# Fitting an antibody to a helix-turn-helix surface

Charged and oily side chains lie close together at this site, so a binder must cover hydrophobic patches without stranding polar groups that would otherwise face water. The target is the helix-turn-helix domain-containing protein InsJ-like, of bacterial insertion element IS150, and the binder is an antibody Fv. All structures and outcomes here come from computation rather than experiment.

Target sequence: MEESGGRRTRDKEQELARERALVILRVRSGAMTAKQGAQALGVSRKTYYQWEERALKAMALALENRVAGRPCVSTDEEKETLRQRIRELEKKLDLAEKALEVKELLAAYEEFRDRGTKKNRRIGKKR

Starting design: VH: EVQLVESGGGLVQPGGSLRLSCAASGFTVSDYRISWVRQAPGKGLEWVASINPGEDDTDYADSVKGRFTISADTSKNTAYLQMNSLRAEDTAVYYCARVREGYNDLELWGQGTLVTVSS VL: DIQMTQSPSSLSASVGDRVTITCRASQDILRRLAWYQQKPGKAPKLLIYSASSLESGVPSRFSGSGSGTDFTLTISSLQPEDFATYYCQQAYLRPYTFGQGTKVEIK

Numbering runs sequentially along each chain, not by an antibody scheme.

## 1. Light-chain Arg32 to Lys

What is expected of this mutation, relative to the starting design? Binding is likely comparable. Lysine keeps the hydrogen bond to the backbone of target Ala40 but loses the salt bridge with target Glu19, so that bridge seems dispensable here. Arg32 stays.

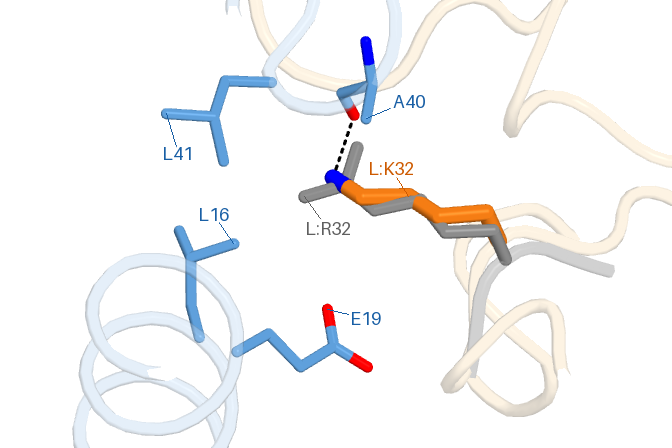
Light-chain Arg32 to Lys near target Glu19 and Ala40, with the old side chain gray, the new one orange and target residues blue. Only one of the repeated predictions is pictured each time, with dashes for its possible hydrogen bonds; some don't hold up in repeat predictions, and the text doesn't count them.

## 2. Light-chain Arg32 to Tyr and Leu93 to Phe

How would binding shift with these two aromatics? It would likely weaken sharply, and no reliable pose emerges. Arg32 pairs with target Glu19, while Leu93 rests on target Met32 and Gln36. Rigid rings may fit these spaces poorly, though either could be responsible.

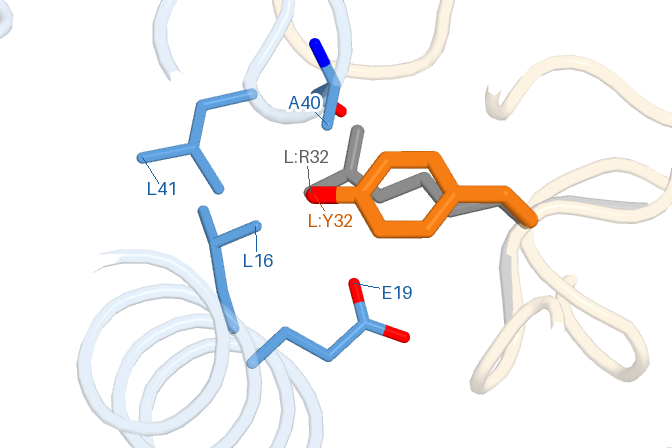
Light-chain Arg32 to Tyr near target Glu19 and Ala40.

## 3. Light-chain Leu30 to Tyr and Ser53 to Glu

Is a colleague right that this mutant binds more poorly? Yes, far more poorly in the prediction. Leu30 lies against target Glu19, and Ser53 grazes target Lys12. Glutamate could in principle pair with that lysine, but the mutant has no dependable pose to examine.

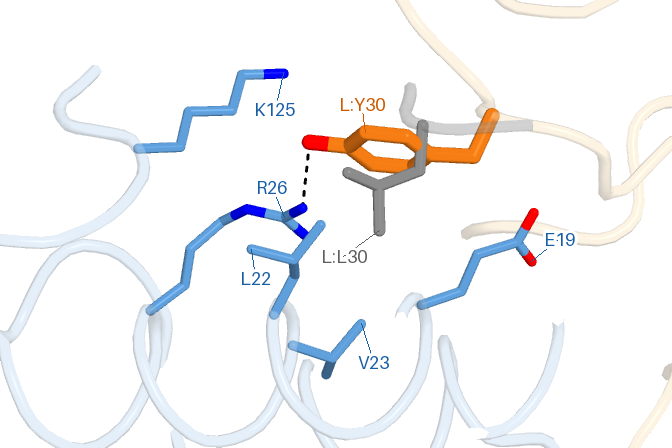
Light-chain Leu30 to Tyr near target Glu19, Leu22, Val23 and Arg26.

## 4. Heavy-chain Gly54 to Lys

Is predicted binding lower or higher after this mutation? Neither; it is essentially the same. This CDR-H2 position makes no lasting target contact with either residue, so the new charge presumably faces solvent. Gly54 stays.

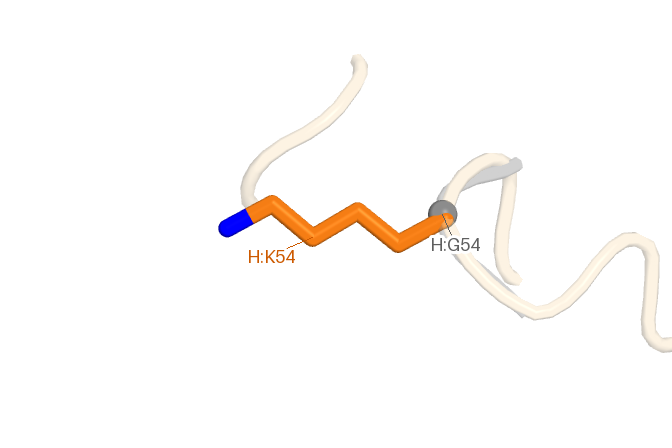
Heavy-chain Gly54 to Lys, with no target residue close enough to draw.

## 5. Heavy-chain Glu101 to His and light-chain Tyr92 to Asn

Might this mutant bind more poorly? Yes, much poorer binding is expected, with no convincing pose. Glu101 only brushes target Gly42, whereas Tyr92 hydrogen-bonds to target Arg26 and covers target Met32 and Ala40. Losing that ring is the likelier cause, but it is not tested alone.

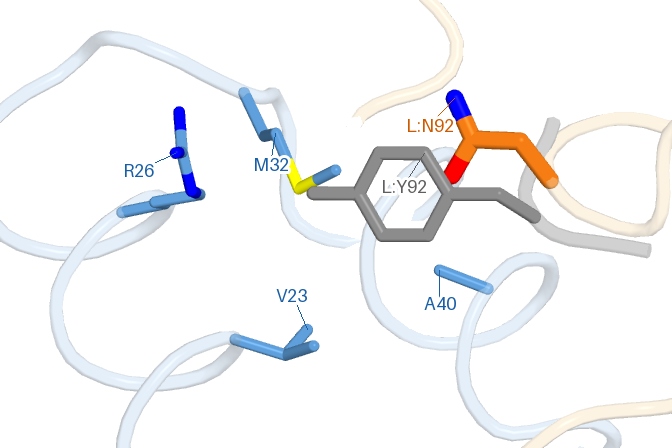
Light-chain Tyr92 to Asn near target Arg26, Met32 and Ala40.

## 6. Heavy-chain Gly102 to Ala

What should this added methyl group do? Binding is likely comparable to the best design so far. The pose moves, and glycine's backbone hydrogen bond with target Gly42 gives way to glancing contacts with target Leu16, Arg20, Ala40, Leu41 and Gly42. Loss and gain may cancel, and Gly102 stays.

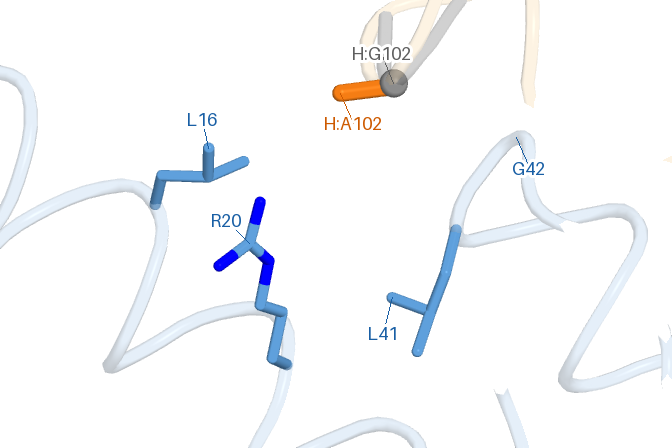
Heavy-chain Gly102 to Ala near target Leu16, Arg20, Leu41 and Gly42.

## 7. Light-chain Leu30 to His

How would binding respond to histidine here? It would probably weaken greatly. Histidine still lies against target Glu19, but the binder shifts and light-chain Arg32 gains contact with target Leu41. These contacts do not explain the drop; perhaps a polar ring sits less comfortably than leucine.

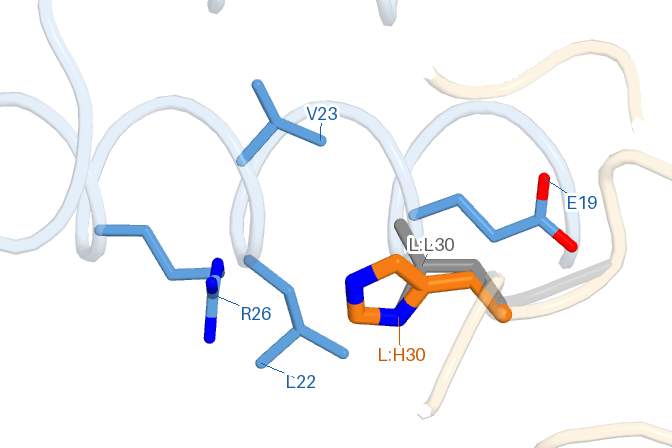
Light-chain Leu30 to His near target Glu19, Leu22, Val23 and Arg26.

## 8. Light-chain Arg31 to Tyr and Leu93 to Arg

Does this mutant bind more poorly, as a colleague suspects? Yes, by a wide predicted margin, and its pose is uncertain. Tyrosine cannot reproduce Arg31's salt bridge with target Glu15, and arginine brings charge where Leu93 meets target Met32. Their effects cannot be separated.

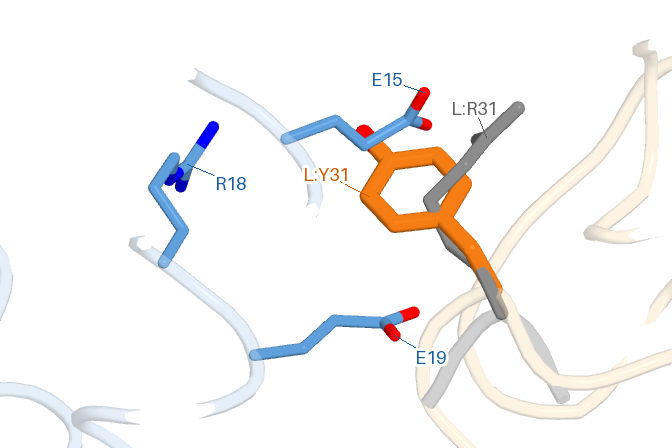
Light-chain Arg31 to Tyr near target Glu15, Arg18 and Glu19.

## 9. Light-chain Arg31 to Ser

Is computed binding lower or higher with serine? Higher. Arginine's salt bridge to target Glu15 and its packing disappear, but the backbone hydrogen bond to target Glu19 survives and serine adds another. Light-chain Ser50 also gains hydrogen bonds to target Lys12. A small side chain may let the light chain settle closer. This mutant becomes the best design so far.

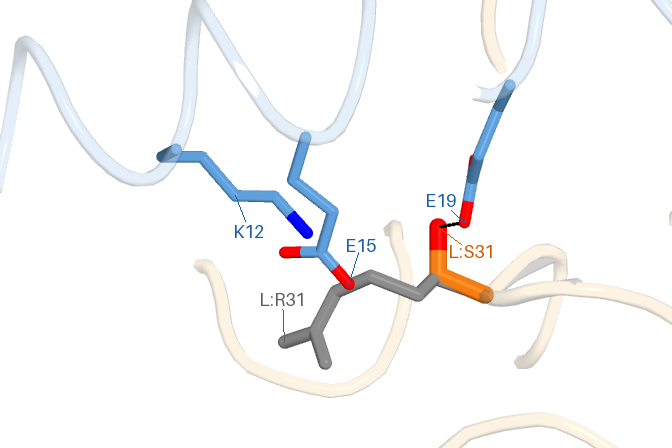
Light-chain Arg31 to Ser near target Lys12, Glu15 and Glu19.

## 10. Heavy-chain Asp31 to Gln and light-chain Leu30 to Arg

Might poorer binding be expected from this pair? Yes, far poorer, and the model finds no trustworthy pose. Asp31 has no stable target contact, so suspicion falls on replacing Leu30. Arginine could pair with target Glu19, but might also be repelled by nearby target Arg26.

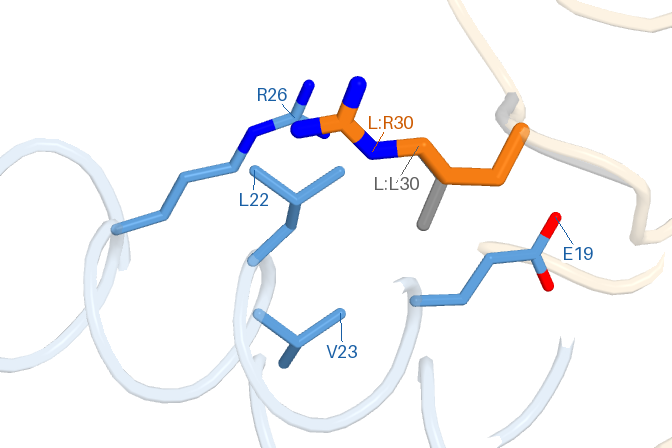
Light-chain Leu30 to Arg near target Glu19 and Arg26.

## 11. Light-chain Leu30 to Gly and Arg32 to Ala

What is the expected result of trimming both side chains? Binding is likely impaired. Glycine hardly reaches target Glu19, and alanine loses Arg32's bonds to target Glu19 and Ala40. New contacts, from heavy-chain Arg33 to target Gly42 and light-chain Leu93 to target Gln39, apparently fail to compensate.

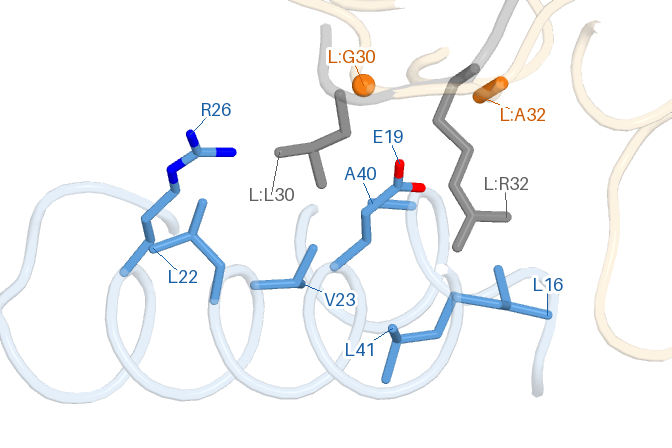
Light-chain Leu30 to Gly and Arg32 to Ala near target Glu19, Val23 and Ala40.

## 12. Heavy-chain Gly102 to Tyr and Tyr103 to His

How would binding shift with these CDR-H3 mutations? It would probably strengthen. Tyr102 preserves the backbone hydrogen bond with target Gly42 and adds packing against target Val43 and Trp51. His103 takes over the contact with target Leu16, while light-chain Ser50 loses one bond to target Lys12. The newly covered hydrophobic surface is a plausible cause, though neither mutation is isolated. Both carry forward.

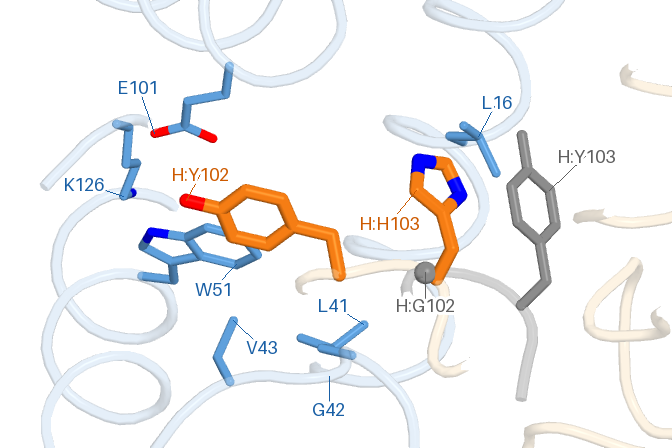
Heavy-chain Gly102 to Tyr and Tyr103 to His near target Leu16, Gly42, Val43 and Trp51.

## 13. Heavy-chain Tyr102 to His and light-chain Leu93 to Asn

Would a colleague be right to expect poorer binding? Yes, the prediction agrees. His102 keeps target Gly42 and Trp51 but loses Val43. Asn93 trades packing on target Met32 and Gln36 for hydrogen bonds to the Gln36 backbone and Gln39. Those bonds may not repay the lost hydrophobic contact, so Tyr102 and Leu93 stay.

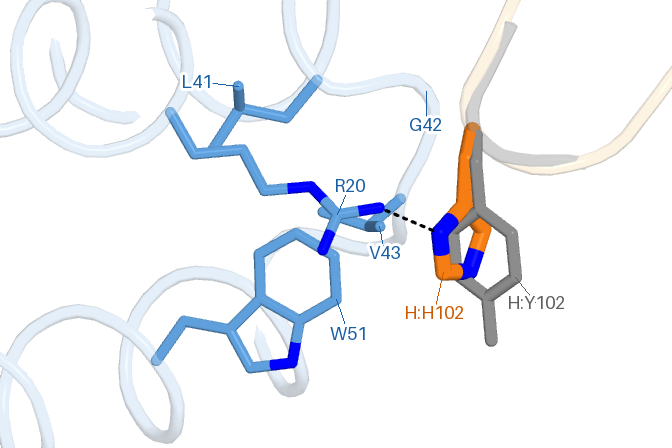
Heavy-chain Tyr102 to His near target Gly42, Val43 and Trp51.

## 14. Light-chain Ser52 to Thr and Leu93 to Asp

Is modelled binding lower or higher for this mutant? Much lower, with no settled pose. Ser52 just skims target Lys12, and threonine is a mild substitution. Putting a carboxylate against target Met32 looks more costly, although the pairing leaves that unproven.

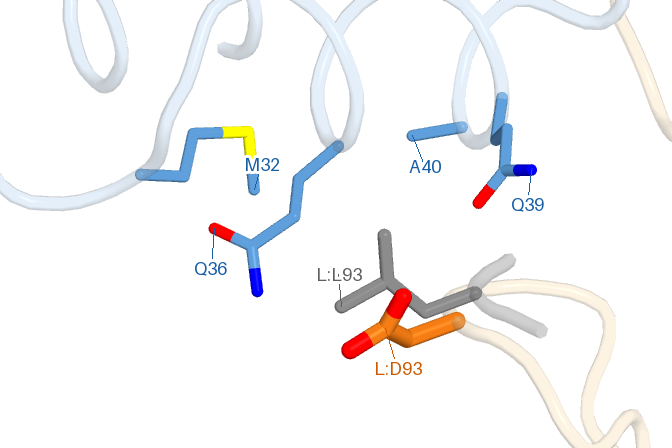
Light-chain Leu93 to Asp near target Met32, Gln36 and Gln39.

## 15. Light-chain Ser50 to Thr and Tyr96 to Thr

Might these threonines be expected to weaken binding? No; the mutant should bind better. Thr50 keeps the backbone hydrogen bond to target Lys12 and adds packing on target Leu16, plausibly through its methyl group. Thr96 gives up a faint contact with target Gln39. Elsewhere in the light chain, Ser52 gains a hydrogen bond to target Lys12, Arg32 loses its bond to target Ala40, and Leu93 leaves target Met32. Both mutations are kept and share the credit.

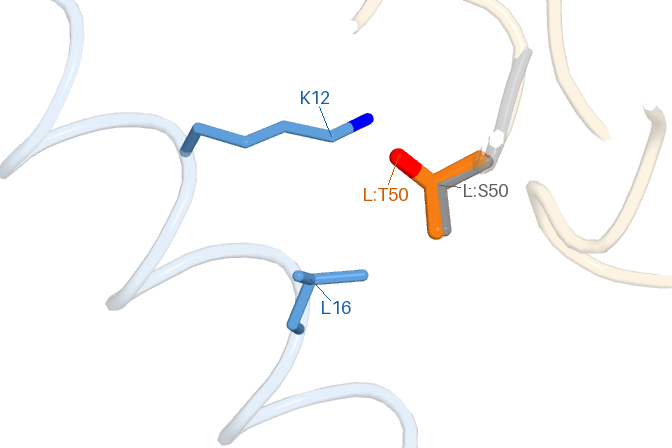
Light-chain Ser50 to Thr near target Lys12 and Leu16.

## What this target wants

Mutant 15 is the best overall, with a confidently modelled interface and far better predicted binding than the start. It carries heavy-chain Tyr102 and His103 and light-chain Ser31, Thr50 and Thr96.

Final design: VH: EVQLVESGGGLVQPGGSLRLSCAASGFTVSDYRISWVRQAPGKGLEWVASINPGEDDTDYADSVKGRFTISADTSKNTAYLQMNSLRAEDTAVYYCARVREYHNDLELWGQGTLVTVSS VL: DIQMTQSPSSLSASVGDRVTITCRASQDILSRLAWYQQKPGKAPKLLIYTASSLESGVPSRFSGSGSGTDFTLTISSLQPEDFATYYCQQAYLRPTTFGQGTKVEIK

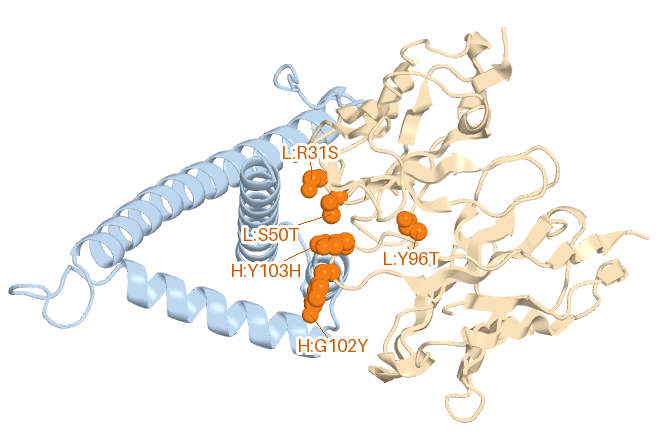
The final complex, with the target pale blue, the binder pale orange and the changed side chains as orange spheres.

In the heavy chain, the predictions favor a large aromatic at 102 that covers target Val43 and Trp51 while its backbone bonds to Gly42. Heavy-chain Glu55 and Asn104, never varied, meet target Ser44 and Gln39.

In the light chain, they favor Leu30, a small hydrogen-bonding residue at 31 and a basic one at 32 around target Glu19. Small hydroxyl-bearing residues at 50 and 52 suit target Lys12, with Thr50 also reaching target Leu16. Light-chain Tyr92, Leu93 and Arg94 cover target Met32, Gln36, Gln39 and Ala40.

The predictions discourage replacing light-chain Leu30, Tyr92 or Leu93: every such mutant fares worse, although only Leu30 to His is tested alone. Nor do they reward charge for its own sake, since one salt bridge is lost with little effect and another is lost in a mutant that improves.